# Variants of an antibody Fv against a bacterial translation elongation factor-like protein

The starting design was an antibody Fv modelled against a bacterial translation elongation factor-like protein, possibly a single domain of it. The structures and binding effects described here were inferred by computation, not observed in experiments.

Target sequence: MGCVTHYFGGVEVAIVKLNKTVKVGDEACFRGHTTDFCQTIDSMQFDHQPIVSAQKGKEVGIKVKEKVREGDGVFAKA

Starting design: VH: QVQLVQSGAEVKKPGASVKVSCKAFGYNFLLQAIHWVRQAPGQGLEWVGWIIPGIDKTRYAQKFQGRVTMTRDTSISTAYMELSRLRSDDTAVYYCARGMLFLLRILDSWGQGTMVTVSS VL: DIQMTQSPSSVSASVGDRVTIACQASQYISNKLNWYQQRPGKAPQLLIYKASTLQSGVPSRFSGSGSGTDFTLTINSLQPEDFATYYCQQDYSSSLTFGGGTKLEIK

The two are predicted to dock like this:
């Protein structure tokens, strides 16, 4: 799905550069050295606006249930 | 002002189907999930599932998988829940509720409820 | 599914009392715990989300606390309108589960 490029801890939002189309309601797994969890994508935002779908190449804000770090991978759940 | 208005009470026989409507007012219907939650008489709340109207995406509680269908008509800002193969333990008030913006599974506005009675 | 256990199932109290209601999750849910109030014959209403954040319009006598598996709702100085059933609900997993409810009755 993409890669985490930034994390805003105060609002619990990960910035993810997408490598495929992603929609609200999709299942995503976040994995890195200190990161290993899966969740439903509850929300996405682009330029501070709510969106329900985003295409490959976009950097989108995704609400996450646990802390993530720059460089963490984002994978579709099989 | 945000409002969810549901269709009226239904009485059904076992084996039938019911379709409940939920019309949304006062916000962008496409952006926020509509959940369905039921409450049997004298009992607690039970989540049935959600729909995201803008992309027609659904998720159902496992208990209802195969019996429930959630749809919407975006032209009239209305969500629907259809439950098939009804049985007496499906008797409940069925609520629609809106997921909070950015927090899909926090239910910040509720419809008035629709009583569905299943009796032989 | 994550199971949510509320205690007590009912409590009797007087106007002006302080009441604490507990909710326990069967596994870790971070702060992903919401509280709803349901008055008799009415739809539920969101009261608190993310364990401790009050929904707009909710009086400050309501407060929530907890993280992980153990959560509490506290009502300071009960008012007549507070006699209702209270439900906790987790939003950590892909599904939603509610606690069994706590009925708050007038003494």
């Amino acid at each position: 799905m993409g890669c985490v490029t930034h994390y805003f801890g105060g609002v619990e939002v990960a910035i993810v550069k997408l490598n495929k189309t992603v929609k609200v309601g999709d299942e995503a797994c976040f994995r890195g050295h200190t990161t290993d969890f899966c969740q439903t994508i509850d929300s996405m935002q682009f330029d501070h606006q709510p969106i329900v779908s985003a295409q490959k190449g976009k950097e989108v804000g995704i609400k996450v249930k646990e802390k993530v770090r720059e460089g963490d991978g984002v994978f579709a759940k099989a | 002002q945000v409002q969810l208005v549901q269709s009226g009470a239904e009485v059904k026989k076992p084996g039938a189907s019911v379709k409940v409507s939920c019309k949304a007012f006062g916000y962008n219907f496409l952006l926020q999930a509509i959940h369905w939650v039921r409450q049997a008489p004298g009992q607690g709340l039970e989540w049935v599932g959600w729909i995201i109207p803008g992309i027609d995406k659904t998720r159902y509680a496992q208990k209802f998988q195969g019996r429930v269908t959630m749809t919407r008509d975006t032209s009239i800002s209305t969500a629907y829940m259809e439950l098939s193969r009804l049985r007496s333990d499906d008797t409940a008030v069925y609520y629609c509720a809106r997921g909070m913006l950015f927090l899909l599974r926090i239910l910040d506005s509720w419809g008035q409820g629709t009583m569905v009675t299943v009796s032989s | 599914d994550i199971q949510m256990t509320q205690s007590p199932s009912s409590v009797s109290a007087s106007v002006g009392d302080r009441v604490t209601i507990a909710c326990q999750a069967s596994q870790y849910i971070s702060n992903k715990l919401n509280w709803y109030q349901q008055r008799p014959g009415k739809a539920p209403q969101l009261l608190i989300y993310k364990a401790s954040t009050l929904q707009s319009g909710v009086p400050s006598r309501f407060s929530g606390s907890g993280s992980g598996t153990d959560f509490t709702l506290t009502i300071n100085s009960l008012q007549p309108e507070d006699f209702a059933t209270y439900y906790c609900q987790q939003d950590y997993s892909s599904s939603l589960t509610f606690g069994g409810g706590t009925k708050l009755e007038i003494k």

Binder residues carry H: for the heavy chain or L: for the light chain, and target residues have no prefix. Numbering is sequential along each chain.

The Fv lay across a surface of strands and loops. In CDR-H2, H:W50, H:I52 and H:I55 covered K23, V24, G25 and V52, while H:K57 and H:R59 formed salt bridges with D26 and E27. H:L31, H:L101 and H:F102 gathered around P50, and H:L104 and H:R105 met D42. In the light chain, L:K32 and L:Y92 rested against K65, L:S94 hydrogen-bonded to E27 and T40, and L:K50 lay near K63. Each step was compared with the parent, the best design up to that point.

Step 1. H:L101N+L:S94D reduced predicted binding, and the parent was kept. H:L101 had lain against P50 and L:S94 had bonded to E27 and T40, but the variant could not be placed reliably. Lost hydrophobic contact with the proline, or a carboxylate brought beside E27, could have been responsible.

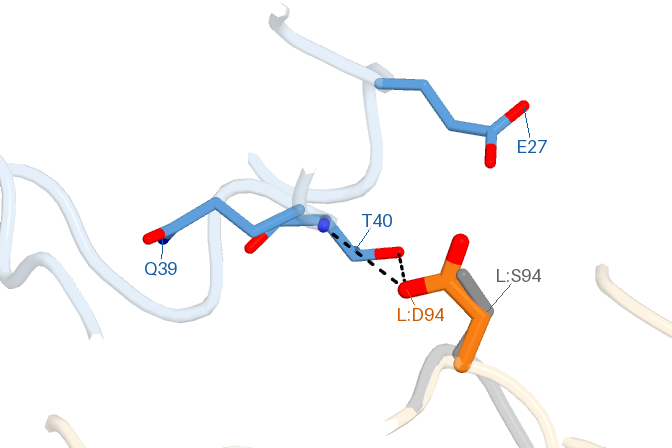
L:S94D near E27, Q39 and T40, with the old side chain gray, the new one orange and target residues blue. Here and below, any dashes link polar atoms that lie close in one sampled model; the text counts only contacts that most of the models share.

Step 2. H:L103A improved predicted binding and became the parent. The leucine in CDR-H3 had only grazed K63, and the alanine only grazed D42. These contacts did not explain the gain, although shedding a bulky side chain that did little may have let the loop settle more easily.

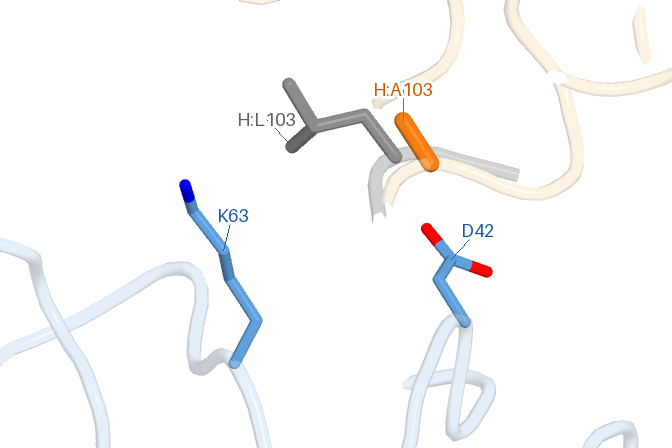
H:L103A with target residues D42 and K63.

Step 3. With H:I55P+H:K57E, predicted binding was greatly reduced, and the pair was dropped. H:I55 had covered K23 and V52, and H:K57 had paired with D26; the variant had no dependable placement. Glutamate would be expected to repel D26, and proline might distort CDR-H2, but their effects were not separated.

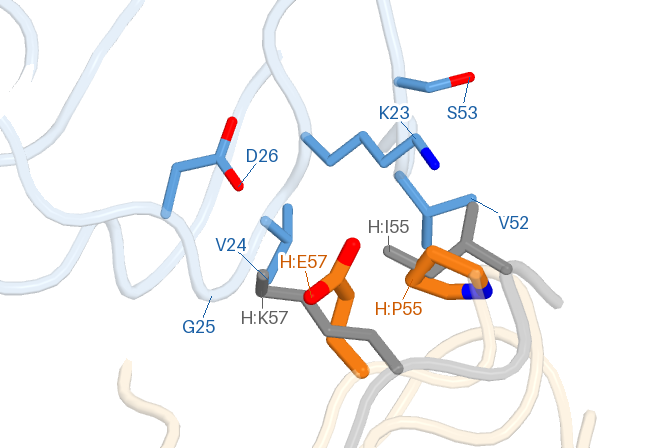
H:I55P+H:K57E beside target residues K23, G25, D26 and V52.

Step 4. L:S94L alone sharply reduced predicted binding and was not kept. In this parent the CDR-L3 serine made only faint contact with E27 and T40, yet leucine left the complex uncertain. A larger, nonpolar side chain was probably hard to accommodate against this polar patch.

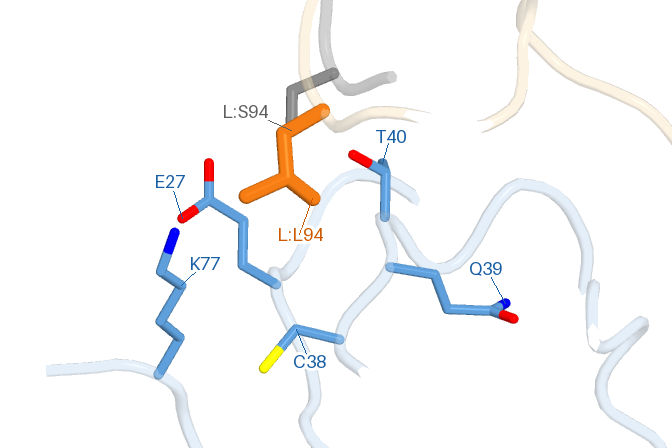
L:S94L among target residues E27, C38, Q39, T40 and K77.

Step 5. H:I52V left predicted binding essentially unchanged, so the parent stood. Isoleucine had pressed against V24, whereas valine, one carbon smaller, merely brushed V24 and V52. The closer fit apparently contributed little.

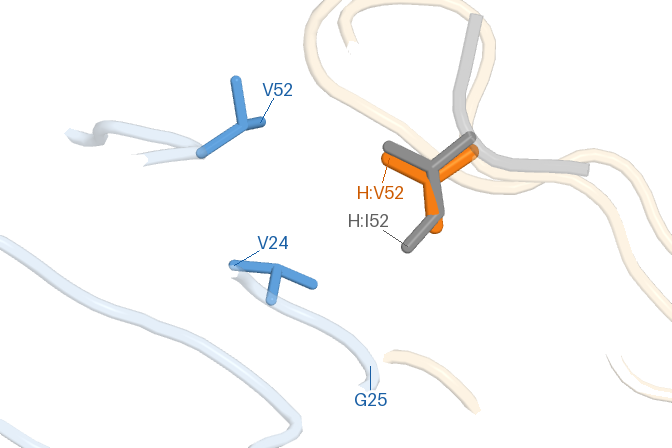
H:I52V near target residues V24, G25 and V52.

Step 6. H:I52V+H:F102D also left predicted binding about unchanged and was not adopted. The valine behaved as before. In CDR-H3, the ring's contacts with S43, Q45 and P50 gave way to a salt bridge between aspartate and K63. Since H:I52V alone was neutral, the new ion pair may have offset the lost packing.

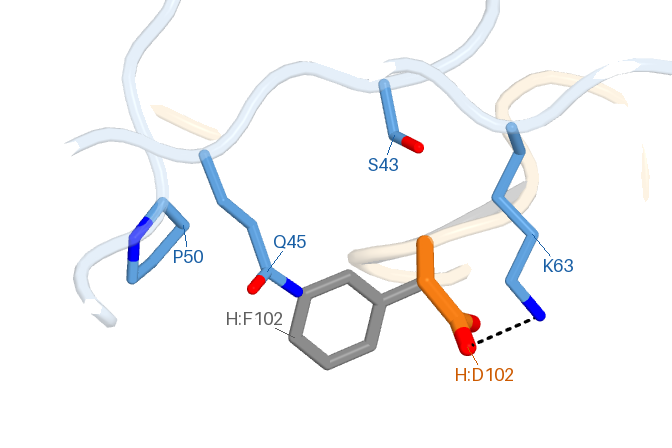
H:F102D with target residues S43, Q45, P50 and K63.

Step 7. H:K57Y+H:L104R strongly reduced predicted binding, and the parent remained. The lysine had engaged G25 and D26, and the leucine had leaned on D42. No trustworthy pose emerged for the variant. Tyrosine could not preserve the salt bridge, and any attraction between arginine and D42 evidently did not rescue the pair.

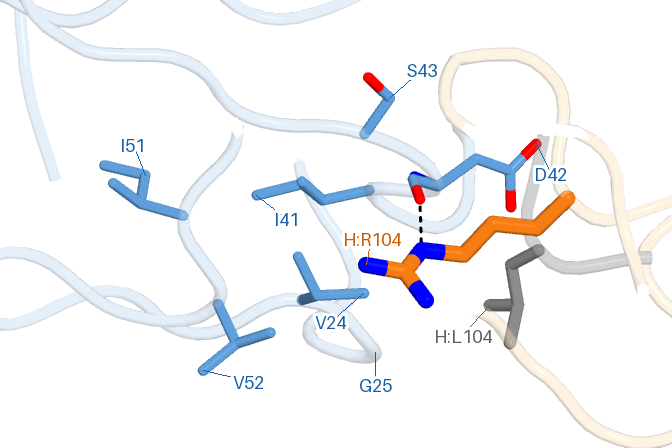
H:L104R near target residues I41, D42 and S43.

Step 8. After H:F102K+L:S94R, predicted binding was much reduced, and neither change was retained. The parent's contacts around P50 and E27 gave way to an unresolved arrangement. Lysine might have been repelled by K63, which aspartate had reached from the same position, while arginine may have been too large to replace L:S94.

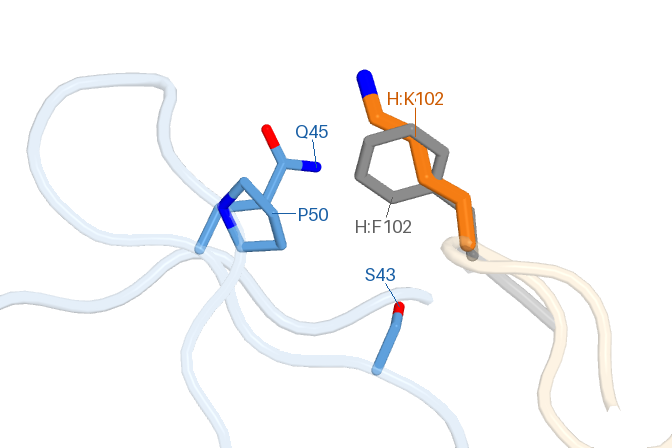
H:F102K laid onto the earlier design's pose, with target residues S43, Q45 and P50.

Step 9. H:R59H+L:S94Y reduced predicted binding by a wide margin and was set aside. H:R59 had formed a salt bridge with E27 and hydrogen bonds to T40 and the G25 backbone. The variant's contacts were uncertain, but a shorter, mostly neutral histidine would hardly sustain that network, and tyrosine may have crowded the same patch.

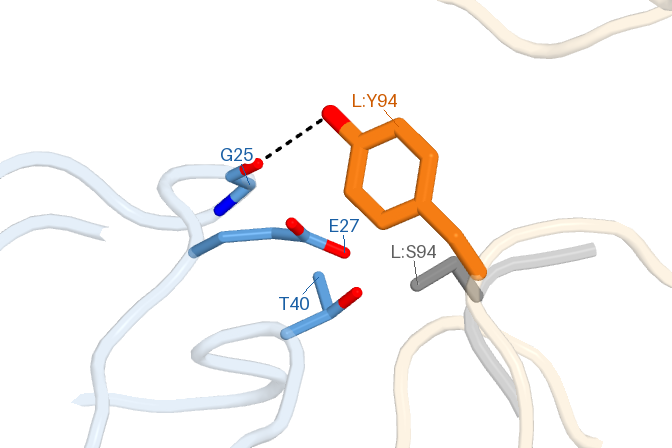
L:S94Y beside target residues G25, E27 and T40.

Step 10. With H:L101I, predicted binding was effectively unchanged, and the parent was kept. Both isomers lay against P50, suggesting that this hydrophobic contact tolerated different branching. A hydrogen bond appeared between L:S94 and T40 without evident benefit.

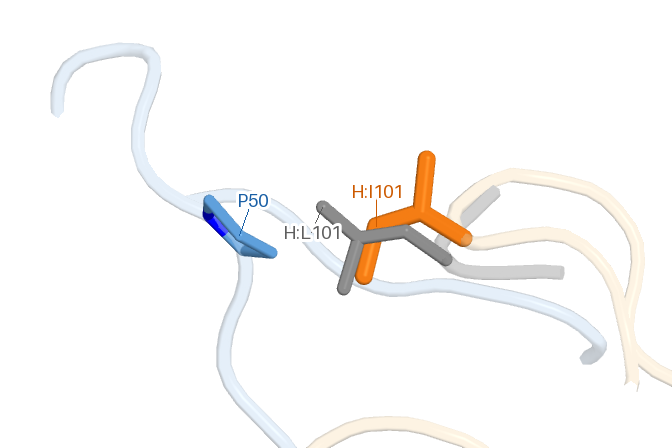
H:L101I with target residue P50.

Step 11. H:L31I+H:I55V left predicted binding roughly unchanged and was not carried forward. In CDR-H1, isoleucine sat more firmly on P50 and V52 than leucine had, while H:V55 preserved the contacts with K23 and V52. These modest aliphatic exchanges seemed to be tolerated together.

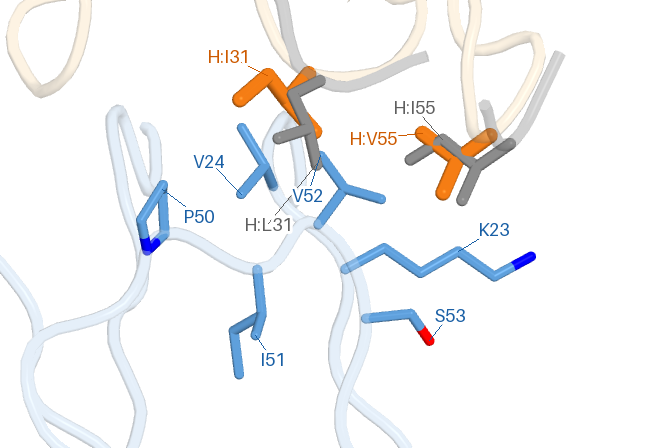
H:L31I+H:I55V near target residues K23, V24, P50 and V52.

Step 12. H:I55V+H:G99I greatly improved predicted binding, and both changes entered the parent. H:V55 still covered K23 and V52, and H:I99 brushed D42 where glycine had made no steady contact. Elsewhere, the H:A103 backbone bonded to S43, H:L104 shifted from D42 to K63, and H:L31 closed on P50, while H:R59 lost its bond to G25. Replacing a flexible glycine may have reshaped CDR-H3. Step 11 was consistent with that reading, but H:G99I was never tested alone.

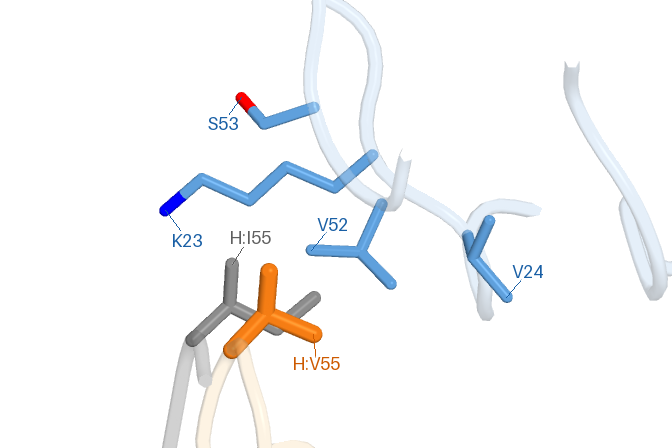
H:I55V among target residues K23, V24, V52 and S53.

Step 13. H:G54R+H:A103D severely reduced predicted binding and was discarded. H:G54 had just reached V52, and H:A103 had bonded through its backbone to S43; the variant could not be positioned with confidence. Arginine may have strained CDR-H2, or aspartate may have been repelled by nearby D42.

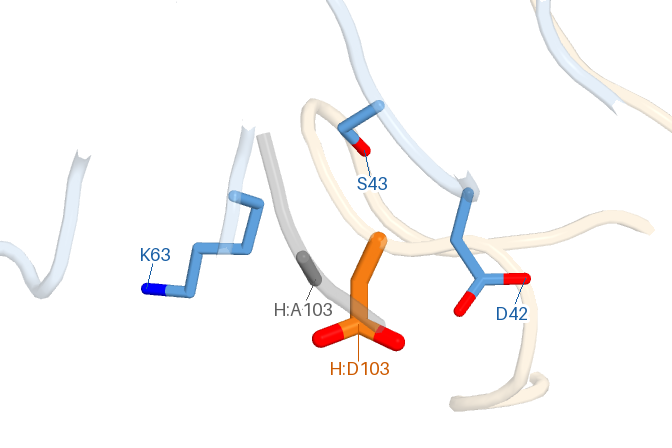
H:A103D laid onto the earlier design's pose, with target residues D42, S43 and K63.

Step 14. With H:L31I+L:S94N, predicted binding was greatly reduced, so the parent stayed. H:I31 kept the P50 contact, and asparagine replaced serine's faint contacts with hydrogen bonds to E27 and T40, including the T40 backbone. The contacts did not account for the loss. Because H:L31I had been tolerated in step 11, suspicion fell on L:S94N, though the background differed.

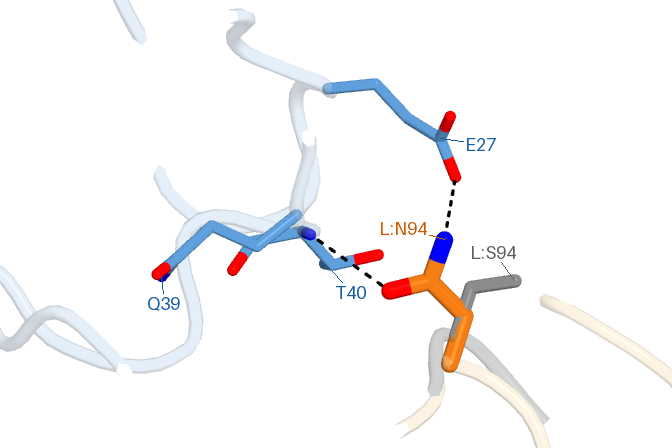
L:S94N with target residues E27, Q39 and T40.

Step 15. H:V55D+H:R105Y sharply reduced predicted binding and was rejected. Valine had rested on K23 and V52, and arginine had formed a salt bridge with D42. No reliable complex was obtained. Placing a charge against V52 and removing the partner of D42 were both plausible costs.

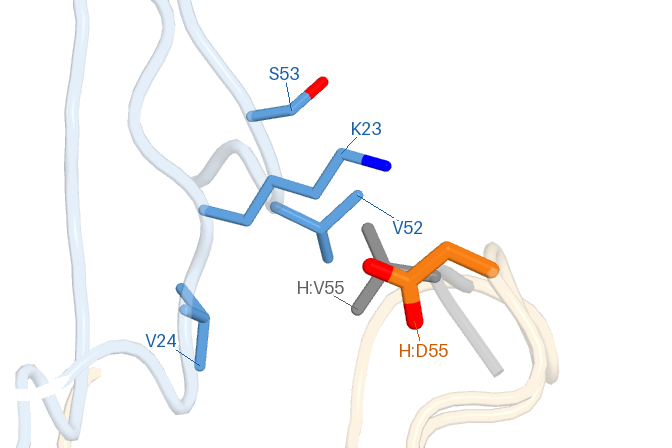
H:V55D near target residues K23, V24, V52 and S53.

Step 16. H:V55W+L:Y28D left predicted binding much reduced, and the parent was retained. Tryptophan kept K23 but exchanged V52 for V24, bonding to its backbone. Nearby, H:W50 lost G25 while H:K57 gained a bond to it. In CDR-L1, aspartate gave up tyrosine's light touch on E66. Bulk in CDR-H2 or negative charge near E66 may have outweighed the new bonds.

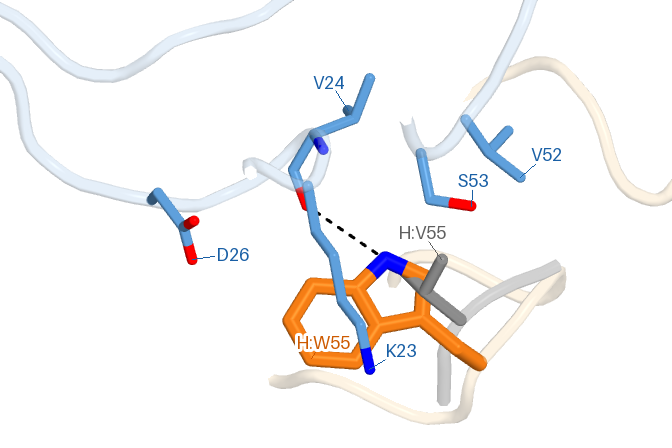
H:V55W beside target residues K23, V24, D26 and V52.

Step 17. L:S30N+L:K50E improved predicted binding, and the pair was kept. Serine had scarcely reached K65, whereas asparagine hydrogen-bonded to its backbone and to E66. In CDR-L2, glutamate turned a like-charge encounter with K63 into a salt bridge. Either gain could have helped, and together they apparently outweighed the new proximity of L:E50 to E12 and of L:K32 to K63, as well as the lost contact between H:W50 and G25.

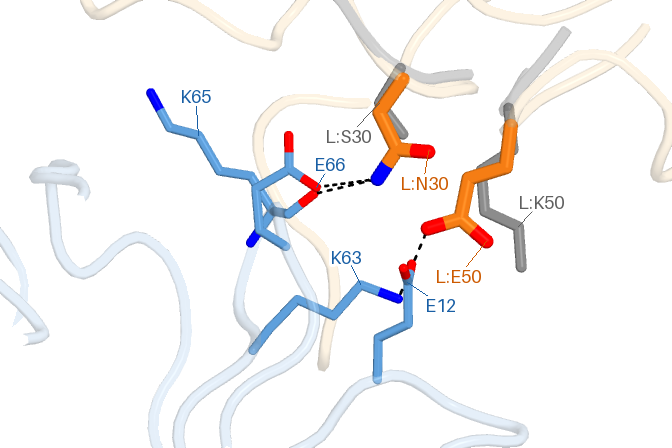
L:S30N+L:K50E with target residues E12, K63, K65 and E66.

The best design overall carried H:I55V+H:G99I+H:L103A+L:S30N+L:K50E. Its interface was modelled with confidence, and its predicted binding was greatly improved over the start.

Final design: VH: QVQLVQSGAEVKKPGASVKVSCKAFGYNFLLQAIHWVRQAPGQGLEWVGWIIPGVDKTRYAQKFQGRVTMTRDTSISTAYMELSRLRSDDTAVYYCARIMLFALRILDSWGQGTMVTVSS VL: DIQMTQSPSSVSASVGDRVTIACQASQYINNKLNWYQQRPGKAPQLLIYEASTLQSGVPSRFSGSGSGTDFTLTINSLQPEDFATYYCQQDYSSSLTFGGGTKLEIK

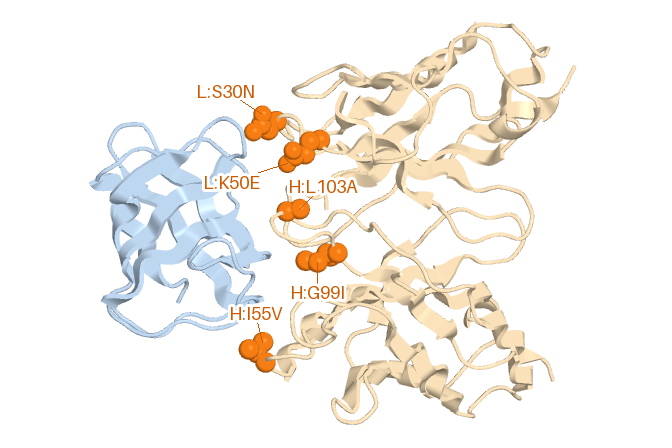
The final complex, with the target pale blue, the binder pale orange and side chains that differ from the start as orange spheres.

On this target, the predictions favored modest aliphatic side chains at H:31, H:52, H:55 and H:101, covering K23, V24, P50 and V52. Around them they favored complementary charges: H:K57 for D26, H:R59 for E27, H:R105 for D42 and L:E50 for K63, although each was varied only alongside another change. In CDR-H3, the preferred combination was isoleucine at H:99 with a small alanine at H:103, while H:102 accepted either phenylalanine on P50 or aspartate toward K63. L:N30 and L:Y92 supplied hydrogen bonds to the K65–E66 loop.

The predictions disfavored replacing the small serine at L:94, even with a residue that made more hydrogen bonds. They also disfavored pairs that removed the basic partners of D26, E27 or D42, put proline, aspartate or tryptophan at H:55, or placed an acid at H:103.